The site studied here on bacterial nucleoside 2-deoxyribosyltransferase poses a problem of mixed chemistry. Valine, phenylalanine and alanine side chains offer a greasy surface across helix and strand, but aspartates, an arginine and other polar groups lie among them. A binder has to cover the nonpolar parts without stripping water from polar groups and leaving them unpaired.

The target sequence: MKSVLYLAAPLFSYSEKTFNEELARILSDKFDVFLPQRDNHLIVDLIANGMSVEAARRKVFDGDLAAIQSCDVLFAVLDGRSVDEGTCFELGYAHASGKTCVGLQTDPRRLLPIGNNPMLQCTLRQVFQSLDEVVGWVRS

The starting binder, a nanobody: QLQLVESGGGLVQAGGSMRLSCAASRNFINWIKGWHRQAPGKQRELVAKIEGGEITYADSVKGRFTISRDNTKNTVYLQMNSLKVEDTAVYYCAARLFWREEDYWGQGTQVTVSS

Co-folded model of the target and the binder:
Amino acid sequence: MKSVLYLAAPLFSYSEKTFNEELARILSDKFDVFLPQRDNHLIVDLIANGMSVEAARRKVFDGDLAAIQSCDVLFAVLDGRSVDEGTCFELGYAHASGKTCVGLQTDPRRLLPIGNNPMLQCTLRQVFQSLDEVVGWVRS
Amino acid sequence: QLQLVESGGGLVQAGGSMRLSCAASRNFINWIKGWHRQAPGKQRELVAKIEGGEITYADSVKGRFTISRDNTKNTVYLQMNSLKVEDTAVYYCAARLFWREEDYWGQGTQVTVSS
């Protein structure tokens, strides 16, 4: 059985979801990947099918936390003008749960000499800066 | 990577009780996990499972068997009371990631109920 990886990333726009699918394919060479947009329910779909907002919110939350508890590694996508708030929460939860946490930051707009916010940076064993680095890591 | 080891089986008289244990080689707190059994000449059937805090029992064992877990020991249990000769089977521990369909299986433990 491969090690289990939770992919923590924003999944709102078409480009985000498409990127996450590509990233999951790359990671699947080494890991059993939980991809929230594929492997958990989408809150908008649950609501569209008649679930109350409160119940849908709870169902998605419980599913994602259960997946993080089941994983060995959390992989966080840090791209964007700010790091996605859901990703930040999931990273903190995984860190507190003793999981190995790594990041990917291809977005140069937030590259600072001091790195990311300490509350994120210090949870991360390493931060990849390209998909090529991720490929190298998976195949090593 | 996931290994499941059953213990606690053996010979018991009808009406008796027995407790099976299944130890996992890793944390499987939110995995779907449980017990199946296979009687001679029959297909393997679900006995009991835990899925996200929800417990399911086969109709034939309701009221007599209780599934439980100890997450600190990575162990799932099957308490079997009021045993019948029909409960004679090899009992298997099974577990899977809740977003997957494939189970990992233990080697099985024999339970024999004599009249």

All structures and effects described here are predicted, and none rests on measurement. Numbering is sequential along each chain, with no antibody scheme applied.

At the start, the nanobody's CDR3 loop lays L97, F98 and W99 against the nonpolar surface. R100 in that loop and R26 in CDR1 pair with the target's D32 and D72, respectively. Each trial makes one or two swaps in the best design so far, called the parent.

## Trial 1: N30G

The CDR1 swap N30G leaves computed binding about the same. Asparagine rests against the target's A66, while glycine only grazes A66, Q69 and S70. New packing elsewhere may offset the loss: the binder's I29, W31 and F98 settle against the target's Q69, S70 and G63, respectively. The parent stays.

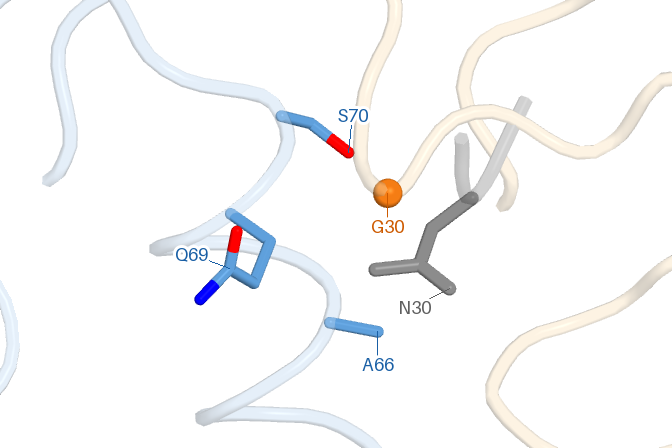
N30G beside target A66, Q69 and S70, with the old residue in gray, the new one in orange and the target's residues in blue. The close-ups each come from a single predicted structure, whose polar contacts are dashed; the description keeps to bonds found in a majority of the models.

## Trial 2: I29R and L97P

Combining I29R in CDR1 with L97P in CDR3 gives a far poorer predicted binder. In the parent, I29 brushes the target's Q69 and L97 lies against its M1 and V4. The variant cannot be placed reliably. Proline restricts the backbone and could distort CDR3, although the arginine may share the blame.

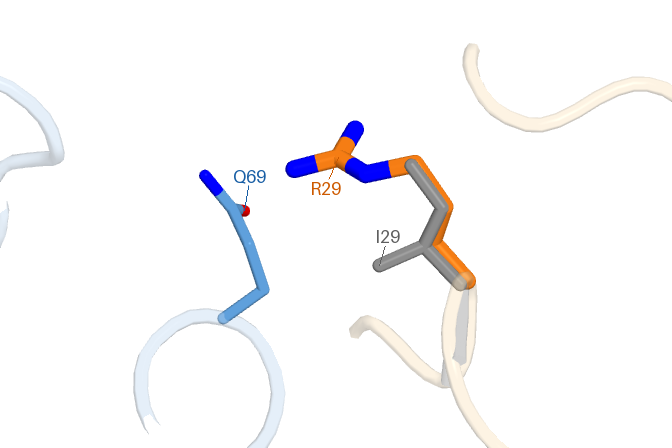
I29R near target Q69, with the variant laid onto the parent's pose.

## Trial 3: Y104F

Y104F, at the end of CDR3, makes no real difference to the calculation. Both rings sit against the target's M1, which suggests that this contact has little use for the tyrosine hydroxyl. Y104 is retained.

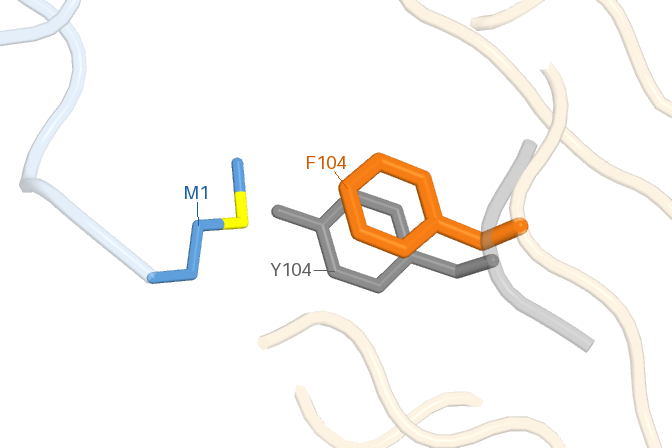
Y104F next to target M1.

## Trial 4: F98I

With F98I in CDR3, computed binding goes down sharply. Phenylalanine covers the target's F34, A66 and A67, and the isoleucine variant finds no convincing position. Small alanines leave room for a flat ring to approach a helix closely, and a shorter, branched side chain probably cannot fill the same space.

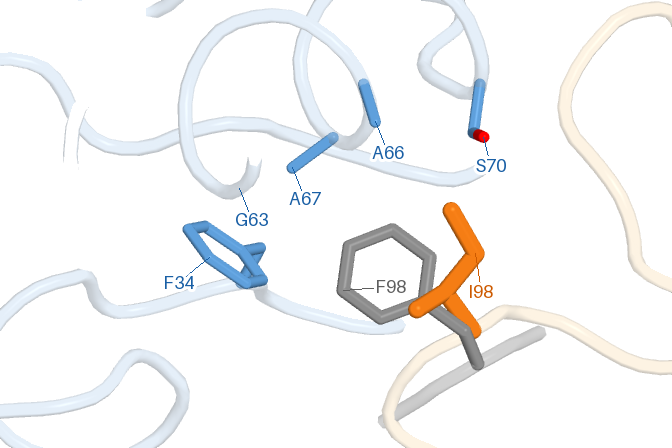
F98I among target F34, G63, A66, A67 and S70.

## Trial 5: I29L and R100K

The pair I29L and R100K comes out level with the parent and is not kept. Leucine in CDR1 skims the target's Q69, as isoleucine does. In CDR3, lysine preserves the salt bridge to target D32, while losing both a hydrogen bond to the V33 backbone and a close approach to the positively charged R38. Those two losses may roughly cancel.

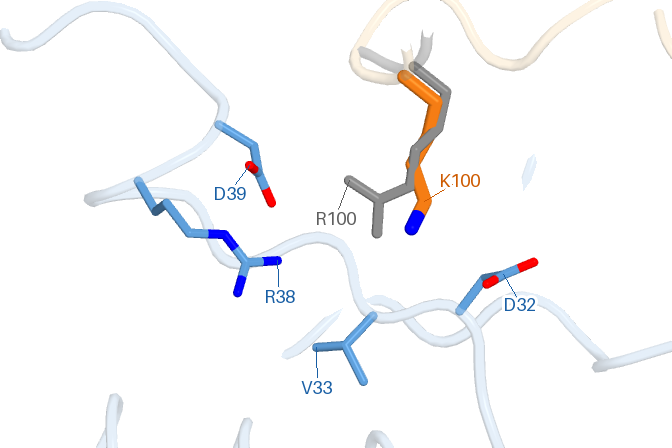
R100K with target D32, V33, R38 and D39.

## Trial 6: E51D and E54D

Predicted binding holds steady when E51D and E54D shorten two acidic side chains in CDR2. Neither position has a lasting contact with the target before or after, and the charge is conserved, so the interface probably feels little change. Both glutamates stay.

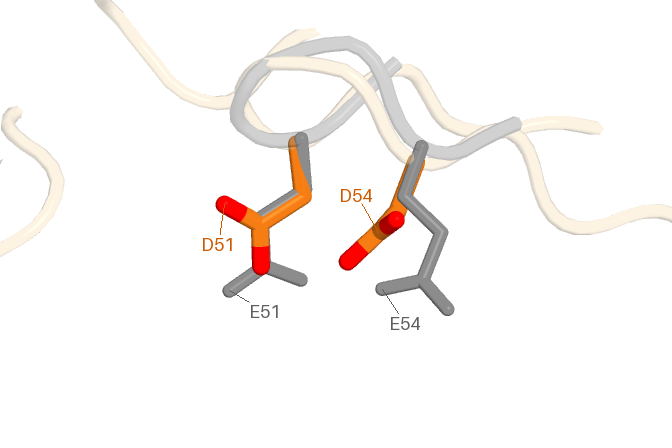
E51D and E54D, with no target residue close enough to be drawn.

## Trial 7: L97F and F98M

Together, the CDR3 swaps L97F and F98M are strongly disfavored by the calculation. The parent's leucine meets target M1 and V4, and its phenylalanine meets F34, A66 and A67. The variant has no dependable docking arrangement. Both replacements are hydrophobic, so shape seems to matter beyond greasiness, though their separate effects are unknown.

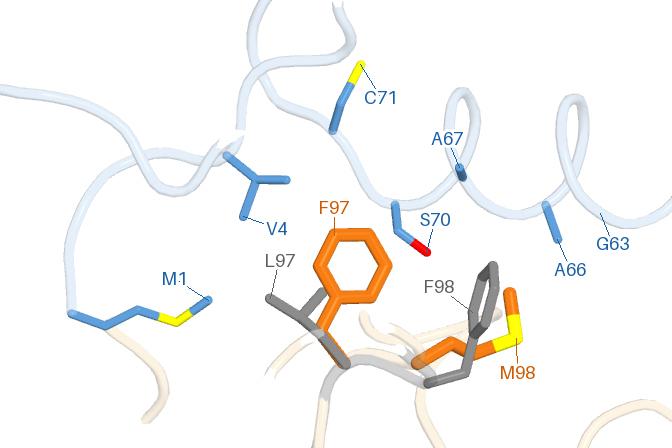
L97F and F98M laid onto the parent's pose, with target M1, V4, G63, A66, A67, S70 and C71.

## Trial 8: I29E

I29E in CDR1 yields a better predicted binder. Isoleucine only just reaches the target's Q69, and glutamate makes no consistent contact at all, so the contacts at this position do not explain the gain. A charged side chain may simply suit a spot that is largely left to water. This variant becomes the parent.

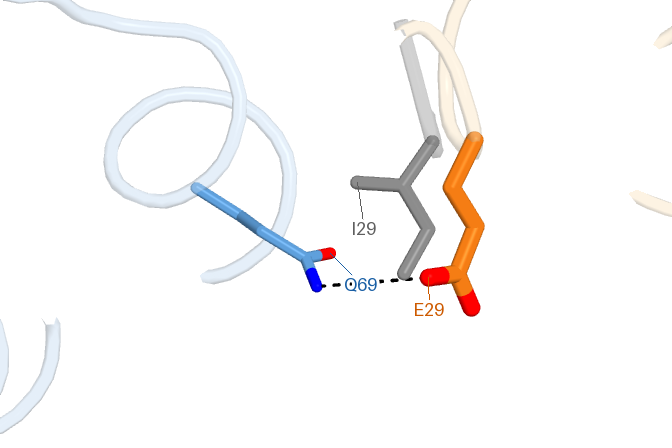
I29E near target Q69.

## Trial 9: W99F and R100N

Computed binding falls steeply with W99F and R100N in CDR3. The parent's tryptophan spans target V4, F34, D39, A67 and S70, while its arginine pairs with D32. No trustworthy complex emerges for the variant. A smaller ring would cover less surface and a neutral asparagine cannot form a salt bridge, so either swap could be responsible.

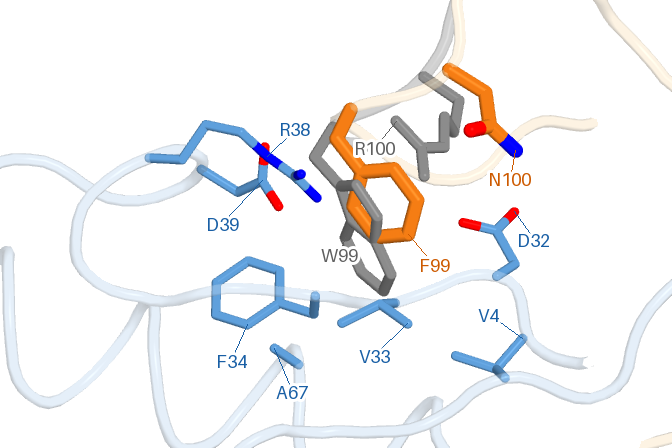
W99F and R100N laid onto the parent's pose, with target V4, D32, V33, F34, R38, D39 and A67.

## Trial 10: R26S

The calculation heavily disfavors R26S in CDR1. Arginine forms a salt bridge with the target's D72 and a hydrogen bond to its S70 backbone, despite the nearby positive charge of target K99. Serine is uncharged and probably too short to replace either link, and the nanobody's placement becomes uncertain.

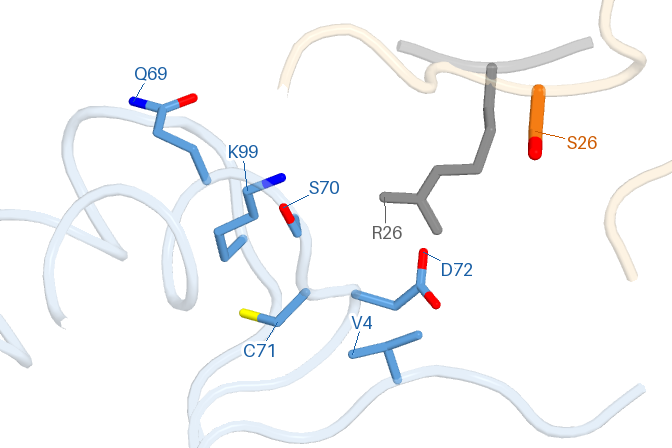
R26S with target V4, Q69, S70, C71, D72 and K99.

## Trial 11: N30F and W99L

A much poorer predicted binder results from N30F in CDR1 plus W99L in CDR3. In this parent, N30 touches target A66 and hydrogen-bonds to Q69, and W99 stretches between strand and helix. The variant has no well-defined fit. Leucine may leave a gap, phenylalanine may crowd the helix, or both may happen.

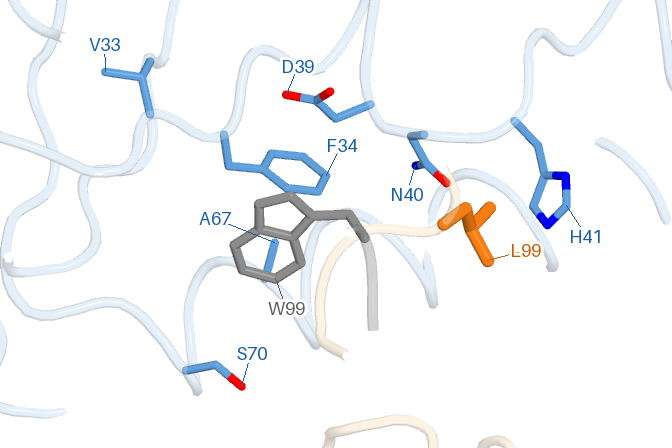
W99L among target V33, F34, D39, N40, H41, A67 and S70.

## Trial 12: N30G and W31F

Computed binding goes up when CDR1 takes N30G and W31F, and both are carried forward. Glycine trades the asparagine's contacts with target A66 and Q69 for a backbone hydrogen bond to S70. F31 nestles against target M1 and S70, where the parent's tryptophan only brushes S70. The binder's F98 also reaches target G63.

Smaller residues may let the loop sit closer. N30G alone is neutral in trial 1, but that parent is different, so W31F cannot take sole credit.

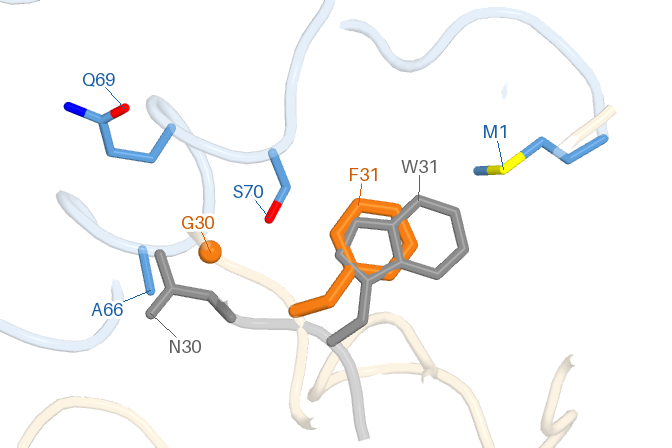
N30G and W31F with target M1, A66, Q69 and S70.

## Trial 13: R26K and E29D

R26K and E29D, two charge-preserving swaps in CDR1, are disfavored by the calculation. Lysine keeps the salt bridge to target D72 but loses the hydrogen bond to the S70 backbone. Aspartate lies against target Q69, as E29 now does in the parent. The binder's F31 and L97 both lose touch with target M1. Matching charges is apparently not enough at one or both positions.

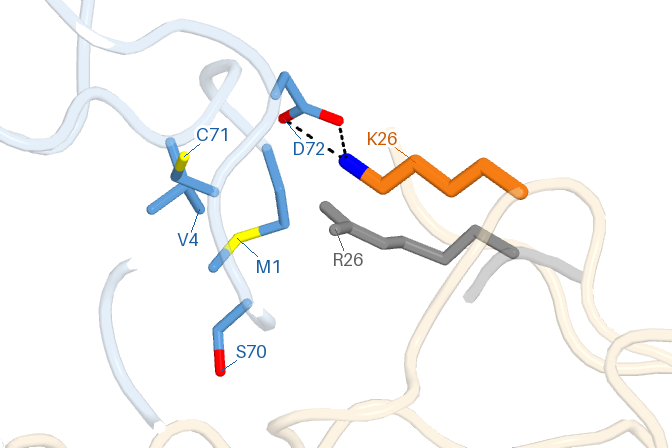
R26K with target M1, V4, S70, C71 and D72.

## Trial 14: F28I and G52I

The calculation favors F28I in CDR1 together with G52I in CDR2, making this the new parent. Position 28 has no persistent target contact with either residue. Position 52 has none as glycine, but isoleucine reaches the target's helix at D62 and A66. That added packing is the likelier source of the gain, although F28I could help by shaping its loop.

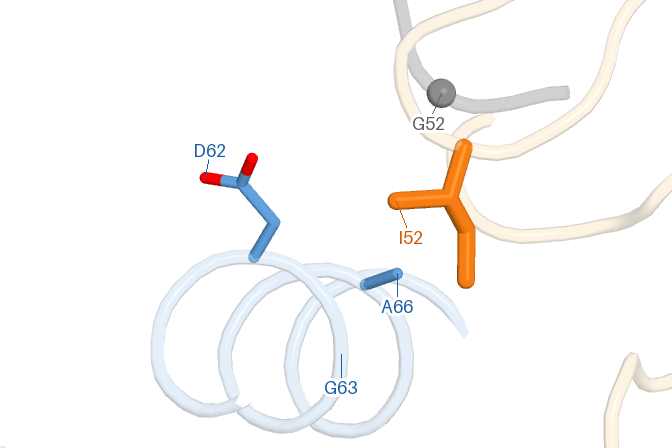
G52I beside target D62, G63 and A66.

## Trial 15: R26Y and L97F

R26Y in CDR1 and L97F in CDR3 send computed binding far down. The parent's links from R26 to target S70 and D72, and from L97 to M1 and V4, give way to a complex too uncertain to interpret. Tyrosine cannot supply the positive charge, and phenylalanine may be too bulky for the leucine's place.

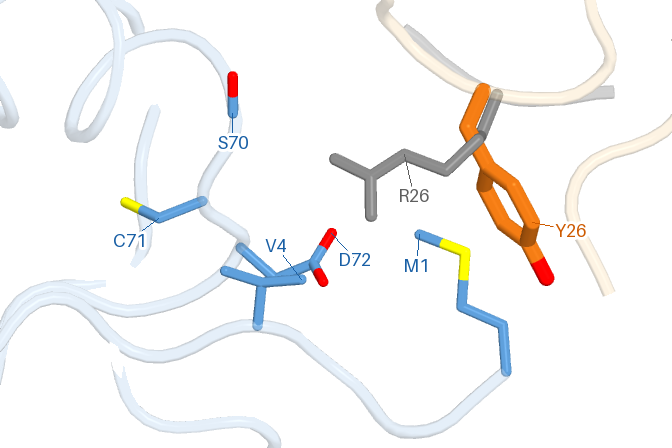
R26Y with target M1, V4, S70, C71 and D72.

## Trial 16: L97D

On its own, L97D in CDR3 makes a far poorer predicted binder. Leucine is a natural partner for the target's nonpolar M1 and V4. Aspartate would bring a water-loving charge to that surface, not far from the target's own D32. This mismatch is an inference, since the variant cannot be positioned with confidence.

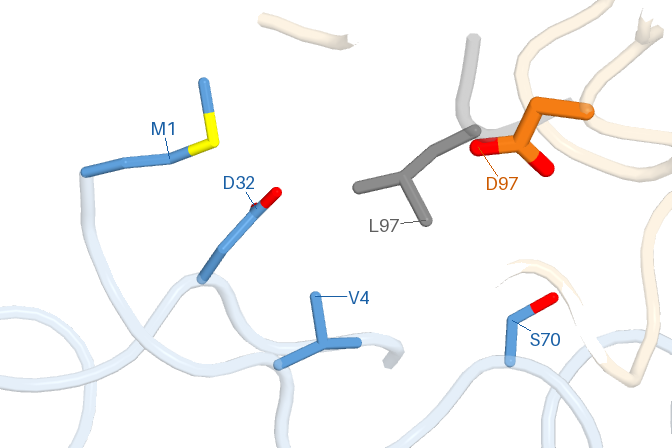
L97D with target M1, V4, D32 and S70.

## Trial 17: E29I and F31W

Restoring two starting CDR1 residues through E29I and F31W lowers computed binding, and the parent stands. I29 still meets target Q69 and adds a backbone hydrogen bond to S70, while W31 still meets M1 and S70. However, the binder's G30 loses its own bond to S70, and L97 parts from M1. The swaps appear to keep their own contacts at the expense of others.

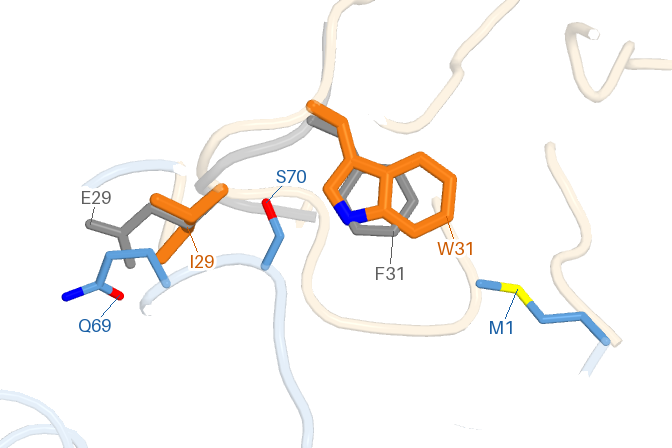
E29I and F31W with target M1, Q69 and S70.

## The highest-ranked design

The best design of the series is the variant from trial 14, which carries F28I, I29E, N30G, W31F and G52I. It is a far better predicted binder than the start, and its interface is modelled with moderate confidence.

Its sequence: QLQLVESGGGLVQAGGSMRLSCAASRNIEGFIKGWHRQAPGKQRELVAKIEIGEITYADSVKGRFTISRDNTKNTVYLQMNSLKVEDTAVYYCAARLFWREEDYWGQGTQVTVSS

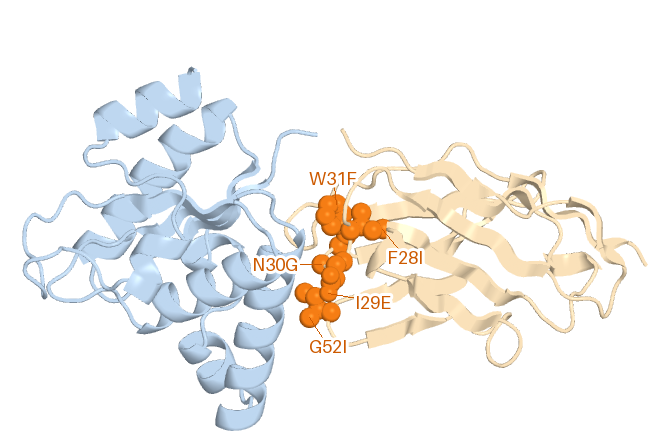
The whole final complex, with the target in pale blue, the binder in pale orange and the side chains that differ from the start as orange spheres.

## What this target wants

The predictions favor a hydrophobic CDR3 core with specific shapes: leucine at 97 against target M1 and V4, phenylalanine at 98 over F34 and the helix alanines, and tryptophan at 99 spanning strand and helix. The case for W99 is less direct, because it is only swapped alongside other residues.

Two positive charges accompany this core. Position 26 does best as arginine, which engages both target D72 and the S70 backbone, whereas position 100 appears to accept arginine or lysine opposite D32. At binder position 104, tyrosine and phenylalanine serve about equally.

The predicted gains come from around the core. In CDR1, they go with glutamate at 29 and a compact glycine and phenylalanine pair at 30 and 31. In CDR2, isoleucine at 52, tested together with isoleucine at 28, extends the packing along the target's helix.

The calculations argue against a negative charge at 97, isoleucine in place of the ring at 98, and serine at 26. Paired swaps also counsel caution with proline or an aromatic ring at 97 and smaller residues at 99. The favored design keeps the core and its two salt bridges intact while adjusting the loops around them.